# Editing a minibinder against a sensory transduction regulator

The target is a protein annotated as "Regulatory components of sensory transduction system", or possibly one domain of it.

Target sequence: MKRGKILLIDDNEVDLHLTKILLEKVGYTVLENQGWLGVTKGIKFLNPDLVLLDVNMPALSGDSLYDLISTYIKAQKIPVLFYSSIDETHLKKLKIMKGVTDYIIKGDIFQLYKKISLYIKKKQQFN

Starting binder, 64 residues: SSEEAEELEEIIRILKEVIESLRSKLRRLEESGEASEESISFVRRLLETVRRQLARIERERRAA

The two are predicted to dock like this:
């Protein structure tokens, strides 16, 4: 029935819509937030099991947005994965500097399904 | 591994299904005559993106 609730935060509407389609096909409930506006309220209201967060967003980058939400995210033990098309070397550095759960390169559908499943199962086992 | 090969095949099946669904949606939008050019362009960009993703995963299957 439901494999979990995922919040997508991305400014690119093509990426948002395609990622939603792909994850819904395998049974996830997927919620979209185009850009950073309203994200804090969205996370609290929706209570997602996992957040996919794009880094390369205009006005407020995803790593900066993570700083704004990290206290709540860590308190609720919600895994956050960077999901971005920026250079992988840079993604690795951001993961380490910000302490996010993991990262996925956009377009790597195998890793998308694998890591989403892994971290949602870990979260569900804690609860 | 055998499990990874099965996962790749399932992903390929899913991507092909998404492509066919988007092609059908695009056809309906173009035939309706009332769809905006923005809507048609958006669906075309989705198709373009998922086709690239399929090509990438099919390359990974051949390497496995």
């Amino acid at each position: 029935m439901k494999r979990g609730k995922i919040l997508l935060i991305d400014d690119n509407e093509v990426d948002l819509h395609l990622t939603k389609i792909l994850l819904e096909k395998v049974g996830y409930t997927v919620l979209e937030n185009q850009g950073w506006l309203g994200v804090t309220k969205g996370i609290k209201f929706l209570n997602p099991d996992l957040v996919l967060l794009d880094v390369n967003m205009p006005a407020l980058s995803g790593d900066s947005l993570y700083d704004l939400i990290s206290t709540y995210i860590k308190a609720q033990k919600i895994p956050v994965l960077f999901y971005s098309s920026i250079d992988e070397t840079h993604l690795k550095k951001l993961k380490i500097m910000k302490g996010v759960t993991d990262y996925i390169i956009k377009g790597d559908i195998f890793q998308l399904y694998k890591k989403i499943s892994l971290y949602i199962k870990k979260k569900q086992q804690f609860n | 591994s055998s499990e990874e090969a099965e996962e790749l095949e399932e992903i390929i099946r899913i991507l092909k299904e998404v492509i066919e669904s988007l092609r059908s949606k695009l056809r309906r939008l173009e035939e309706s005559g009332e769809a905006s050019e923005e809507s048609i362009s958006f669906v075309r960009r989705l198709l373009e993106t998922v086709r690239r993703q399929l090509a990438r995963i099919e390359r990974e299957r051949r390497a496995a």

The site on the target combines a helical stretch from E13 to V26 with a loop from K106 to D108 and the helical residues I109, F110 and Y113. The binder lays two helices across it. Every structure and binding outcome here comes from computation, and none from measurement.

Each design is made by editing the incumbent, the best design so far. Edited positions always belong to the binder.

## I to V at position 11, F to Q at position 42

If both edits were made, would predicted binding suffer?

Result: Yes, severely, and the starting design stays. Binder I11 rests against target I109, F110 and Y113, while binder F42 covers target E13, V14 and H17. The edited binder has no reliable placement. Both edits remove nonpolar surface, a plausible cause, but their effects cannot be separated.

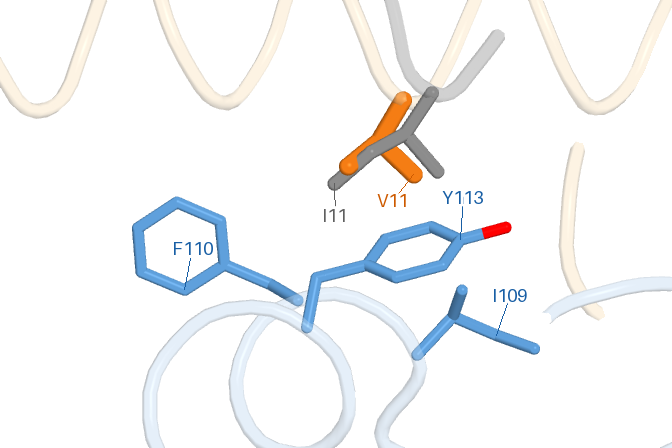
I to V at position 11, with the old side chain gray, the new one orange, and target I109, F110 and Y113 blue. Dashes in these pictures mark polar contacts in a single prediction; the text goes by what most predictions agree on, which may be fewer bonds.

## L to M at position 46

Would this design be expected to bind better or worse than the incumbent?

Result: Better, and it becomes the incumbent. Binder L46 touches target V14, H17 and L18; methionine keeps V14 and H17 but lets go of L18. Elsewhere, binder E4 and I57 gain contact with target F110. The flexible, unbranched side chain may let the helices settle more comfortably across the site.

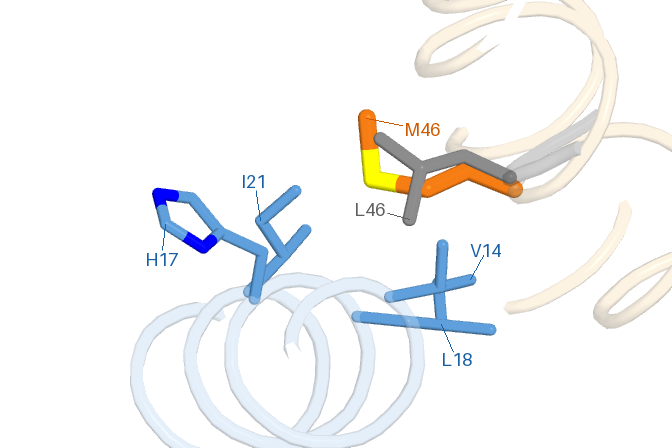
L to M at position 46, beside target V14, H17, L18 and I21.

## I to M at position 11

What is the predicted consequence of a methionine here?

Result: Greatly reduced binding, so the edit is dropped. Isoleucine sits among target I109, F110 and Y113, whereas the methionine design finds no dependable pose. Both residues are hydrophobic, which suggests that this patch needs the compact, branched shape of isoleucine as well as its greasiness.

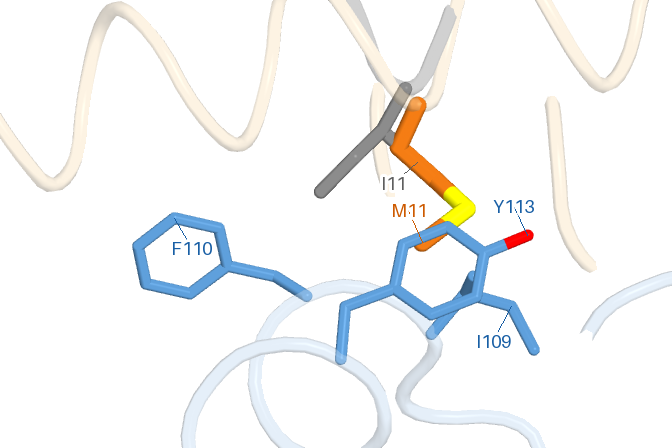
I to M at position 11, overlaid on the incumbent's pose, with target I109, F110 and Y113.

## I to E at position 11, L to E at position 15

Would one anticipate weaker binding with these two glutamates?

Result: Yes, far weaker binding is predicted, and the incumbent stands. Binder I11 occupies the target's I109, F110 and Y113 patch, and binder L15 just grazes target L22 and I109. With the glutamates, no convincing complex forms. Burying charge in these nonpolar surroundings is probably costly, though either edit could be responsible.

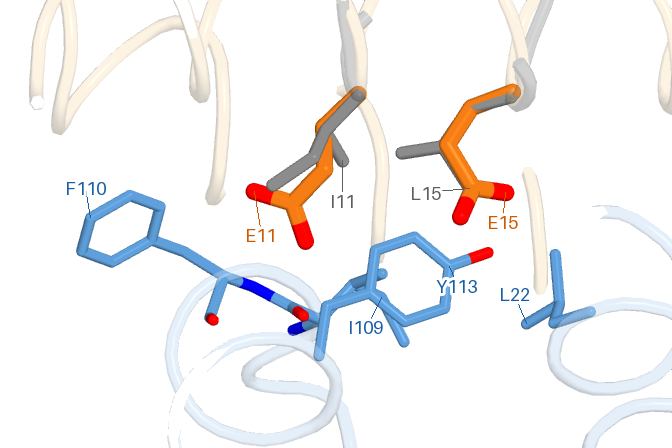
I to E at position 11 and L to E at position 15, overlaid on the incumbent's pose, with target L22, I109, F110 and Y113.

## R to L at position 45

If leucine replaced this arginine, would modelled binding suffer?

Result: Yes, so arginine stays. Both side chains lean on target V14, and the contacts do not explain the difference. One possibility is that a positive charge suits the neighbourhood of the acidic target residues E13 and D15.

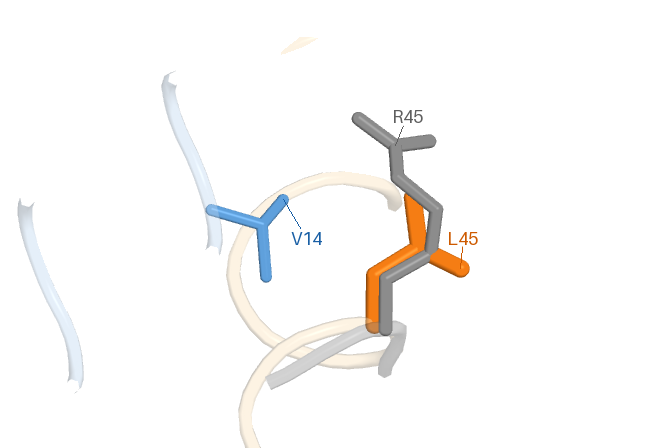
R to L at position 45, beside target V14.

## E to D at position 7

Would the shorter acid give better or worse predicted binding?

Result: Neither; it is about the same, and the incumbent keeps E7. Glutamate and aspartate both touch target F110. The edit preserves the charge and the contact, so the extra methylene appears to matter little.

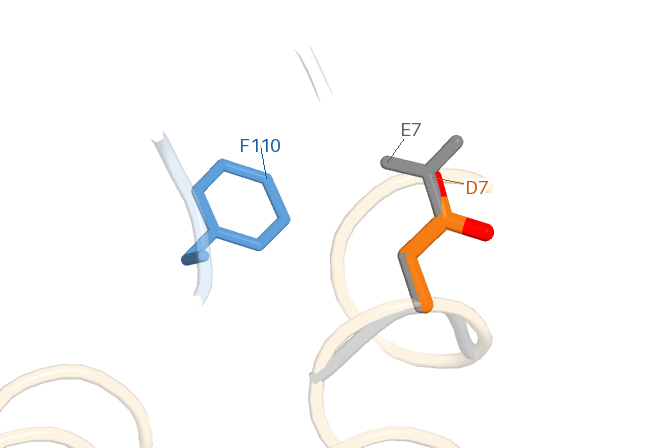
E to D at position 7, beside target F110.

## I to L at position 14, I to F at position 57

What does this pair of edits do to computed binding?

Result: It reduces it sharply, and neither is kept. In the incumbent, binder I14 lies against target K25 and binder I57 against target F110. The new design cannot be placed with confidence. Both positions remain hydrophobic, so altered branching at 14 or added bulk at 57 may be the trouble.

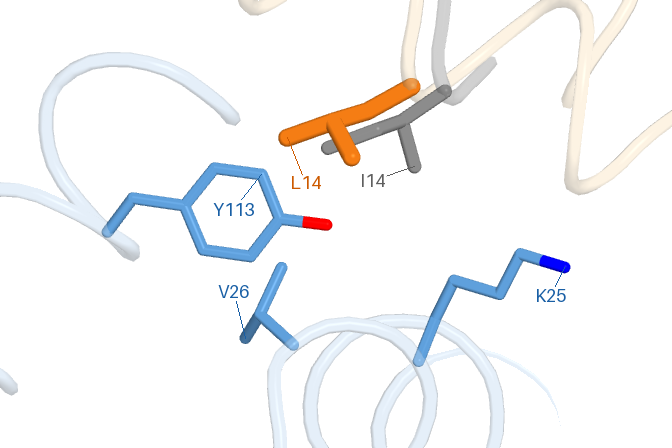
I to L at position 14, with target K25, V26 and Y113.

## L to F at position 8, F to S at position 42

Should this design be expected to bind less well than the incumbent?

Result: Yes, weaker binding is expected, and it is set aside. Position 8 touches target F110 with either residue. Binder F42 covers target E13, V14 and H17, but serine only brushes V14.

The wider interface shifts too. Binder I14, V18 and M46 gain target V26, L22 and L18, respectively, while binder E4, I11 and R45 lose target F110, I109 and V14. Lost coverage at position 42 is a likely cause, although that edit is not tried alone.

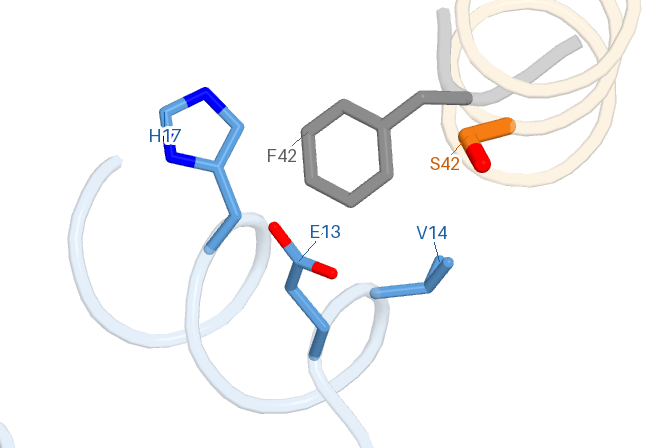
F to S at position 42, with target E13, V14 and H17.

## L to K at position 8, M to Q at position 46

If both positions became polar, would predicted binding suffer?

Result: No, it holds about steady, and the incumbent is unchanged. Binder K8 touches target F110 as leucine does, and binder Q46 keeps target V14 but loses H17. Binder E4 gains a salt bridge to target K114, while binder I57 leaves target F110. The methylene groups of lysine and glutamine may preserve enough packing, or gains and losses may cancel.

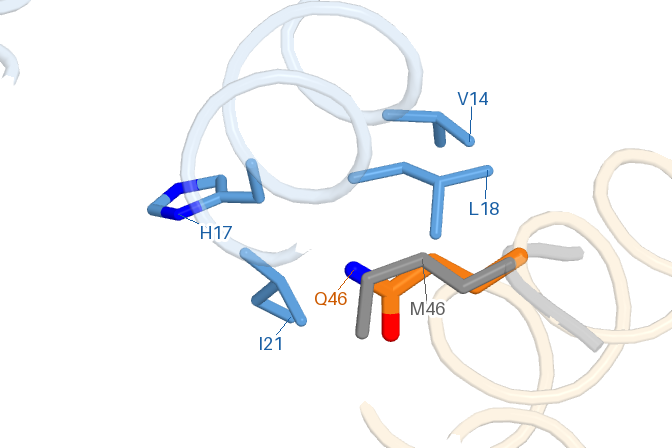
M to Q at position 46, with target V14, H17, L18 and I21.

## F to Y at position 42

Would the tyrosine design be predicted to bind better or worse?

Result: Far worse, and it is discarded. Phenylalanine lies over target E13, V14 and H17, yet adding a single hydroxyl leaves the binder without a trustworthy pose. There may be no room for the longer side chain, or no partner for its polar tip.

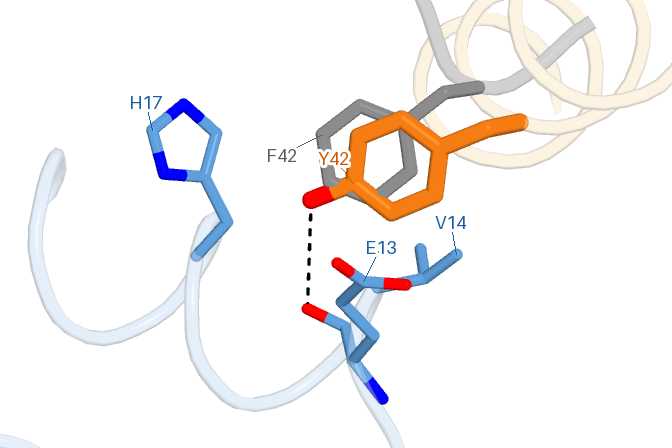
F to Y at position 42, with target E13, V14 and H17.

## E to D at position 4, I to K at position 57

How does modelled binding respond to these edits?

Result: It falls steeply, so both are dropped. Binder E4 and I57 each touch target F110 in the incumbent, and the edited binder has no clear placement. A shorter reach at 4 or a new charge beside the aromatic ring could disturb this end of the interface.

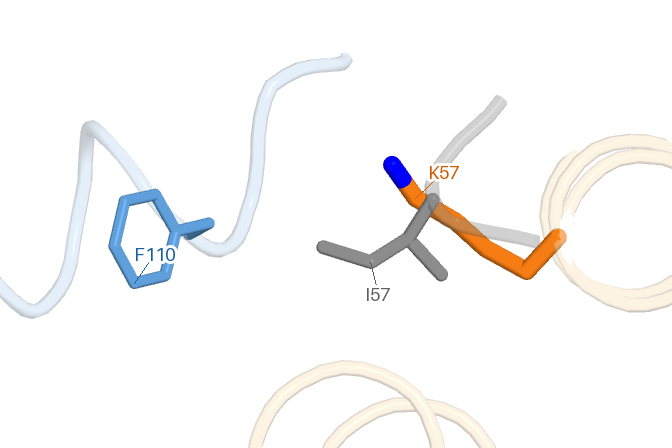
I to K at position 57, beside target F110.

## V to A at position 18, Q to S at position 53

Would one anticipate weaker binding from these smaller side chains?

Result: Yes, much weaker binding is predicted, and the incumbent remains. Binder V18 meets target I21, and binder Q53 meets target G107 and I109. Once both are trimmed, no reliable complex emerges, perhaps because the shorter residues cannot fill the space between the proteins.

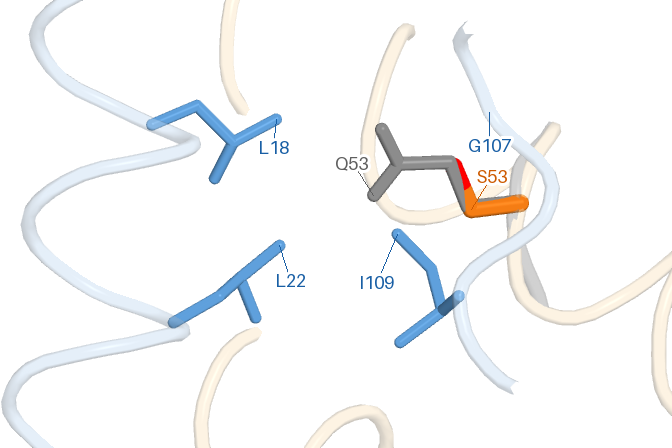
Q to S at position 53, overlaid on the incumbent's pose, with target L18, L22, G107 and I109.

## I to V at position 11, R to Y at position 45

If these edits were combined, would computed binding suffer?

Result: Yes, heavily, and neither carries forward. The incumbent sets I11 against target I109, F110 and Y113, and R45 against target V14; this design has no credible pose. Valine at 11 again accompanies a large loss, but it is never tried alone, and replacing binder R45 with leucine is already unfavorable by itself.

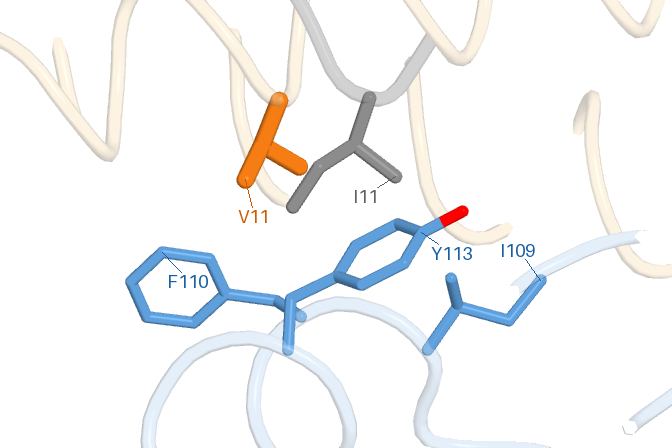
I to V at position 11, with target I109, F110 and Y113.

## S to N at position 41, Q to Y at position 53

Would this pair make predicted binding better or worse?

Result: Far better, and both edits join M46 in the new incumbent. Binder Q53 reaches target G107 and I109; tyrosine keeps these and adds target L18 and L22. Its broad ring plausibly links the loop to the nonpolar face of the target helix. Position 41 makes no consistent contact before or after, so tyrosine is the likelier contributor, though no design isolates it.

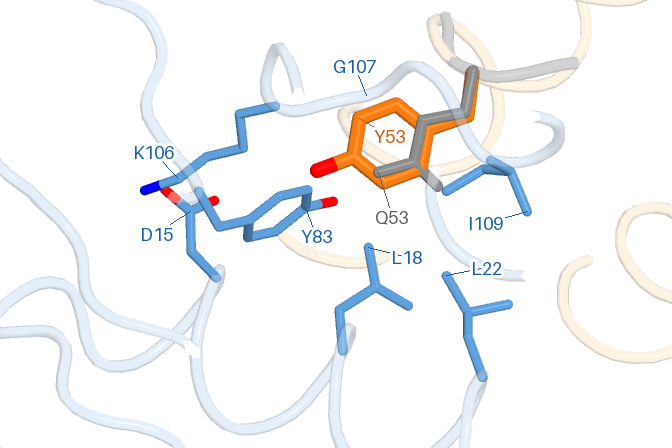
Q to Y at position 53, with target D15, L18, L22, Y83, K106, G107 and I109.

## R to W at position 45, E to R at position 60

What is the expected effect of these edits on binding?

Result: A large reduction, so the incumbent holds. Binder R45 touches target V14, and binder E60 sits near the like charge of target D108. Reversing that charge looks attractive on paper, but the design has no dependable placement. Tryptophan at 45 could mask a benefit, or arginine at 60 could itself be harmful.

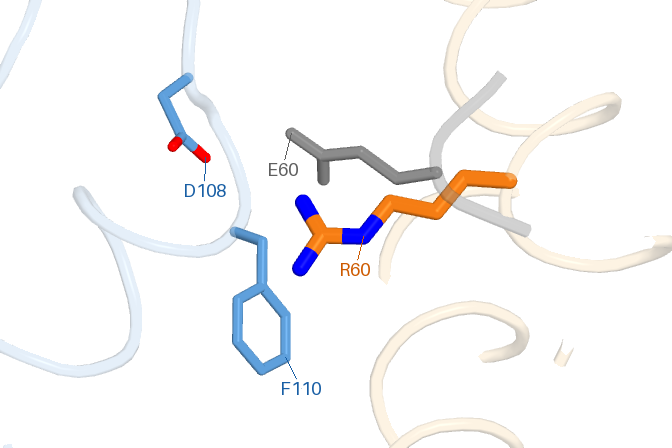
E to R at position 60, with target D108 and F110.

## F to L at position 42, I to T at position 57

Would one expect this design to bind less well than the incumbent?

Result: No, better binding is predicted, and both edits carry forward. Binder L42 covers target E13, V14 and H17, just as phenylalanine does. Binder I57 by now only skims target F110, and threonine makes no lasting contact. Binder R56 also gains target G107. Leucine may offer a neater nonpolar fit than the ring, but the credit belongs to the pair.

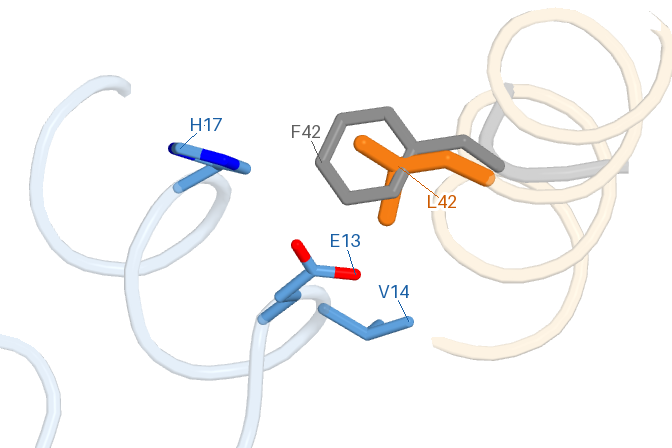
F to L at position 42, with target E13, V14 and H17.

## A to S at position 35, R to Y at position 56

If these edits were made, would predicted binding suffer?

Result: No, it stays about level, and the incumbent is retained. Position 35, in the binder's loop, has no stable target contact with either residue. Binder R56 touches target G107 and D108 and forms a salt bridge with the latter; tyrosine only rests against D108. The salt bridge therefore seems dispensable in this setting.

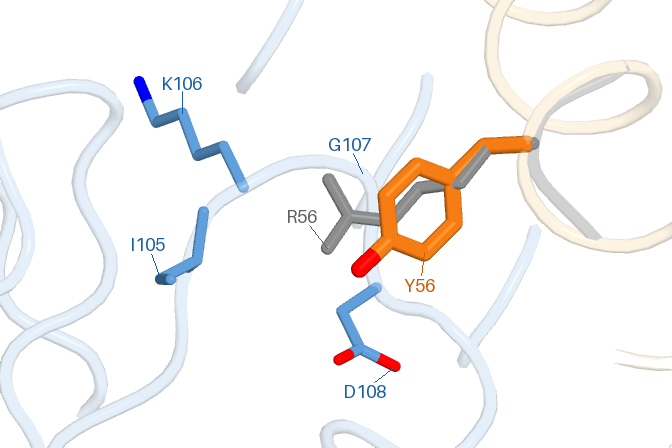
R to Y at position 56, with target I105, K106, G107 and D108.

## The final design

The best design overall carries F to L at position 42 and I to T at position 57, on top of L to M at position 46, S to N at position 41 and Q to Y at position 53. It is predicted to bind far better than the start, and its interface is modelled with confidence.

Final sequence: SSEEAEELEEIIRILKEVIESLRSKLRRLEESGEASEESINLVRRMLETVRRYLARTERERRAA

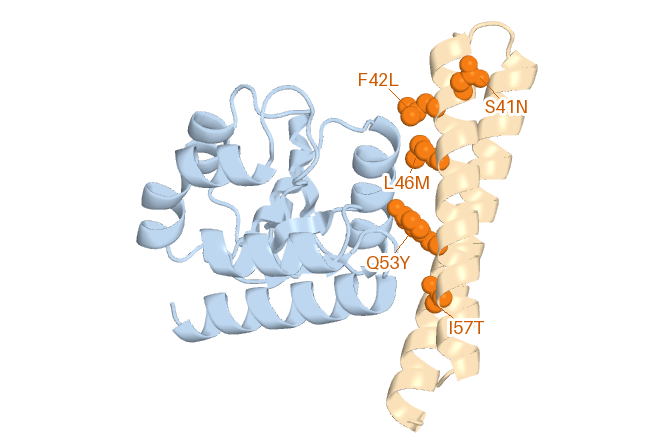
The whole final complex, with the target pale blue, the binder pale orange and the side chains that differ from the start as orange spheres.

## What this target wants from a binder

On the binder's first helix, the predictions favor isoleucine at 11 against target I109, F110 and Y113. Binder positions 4, 7 and 8 also meet F110, and designs with aspartate at 7 or lysine at 8 hold level. Binder I14 and V18 supply branched nonpolar contact along the target's I21 and K25 surface, and binder E17 pairs with the charge of K25.

On the second helix, they favor tyrosine at 53, spanning target L18, L22, G107 and I109, and leucine at 42 over target E13, V14 and H17, although each arrives with a companion edit. Methionine at 46 and arginine at 45 are each preferred to leucine beside target V14, while binder T49 and V50 cover target L18.

The predictions argue against methionine at 11 and tyrosine at 42. With less certainty, because the edits are paired, they also discourage valine at 11, acids at 11 and 15, serine or glutamine at 42, aromatics at 45, smaller residues at 18 and 53, and phenylalanine or lysine at 57. Overall, they favor a largely nonpolar centre whose side chains match the site closely in shape, since even a chemically mild edit there can cost the predicted pose.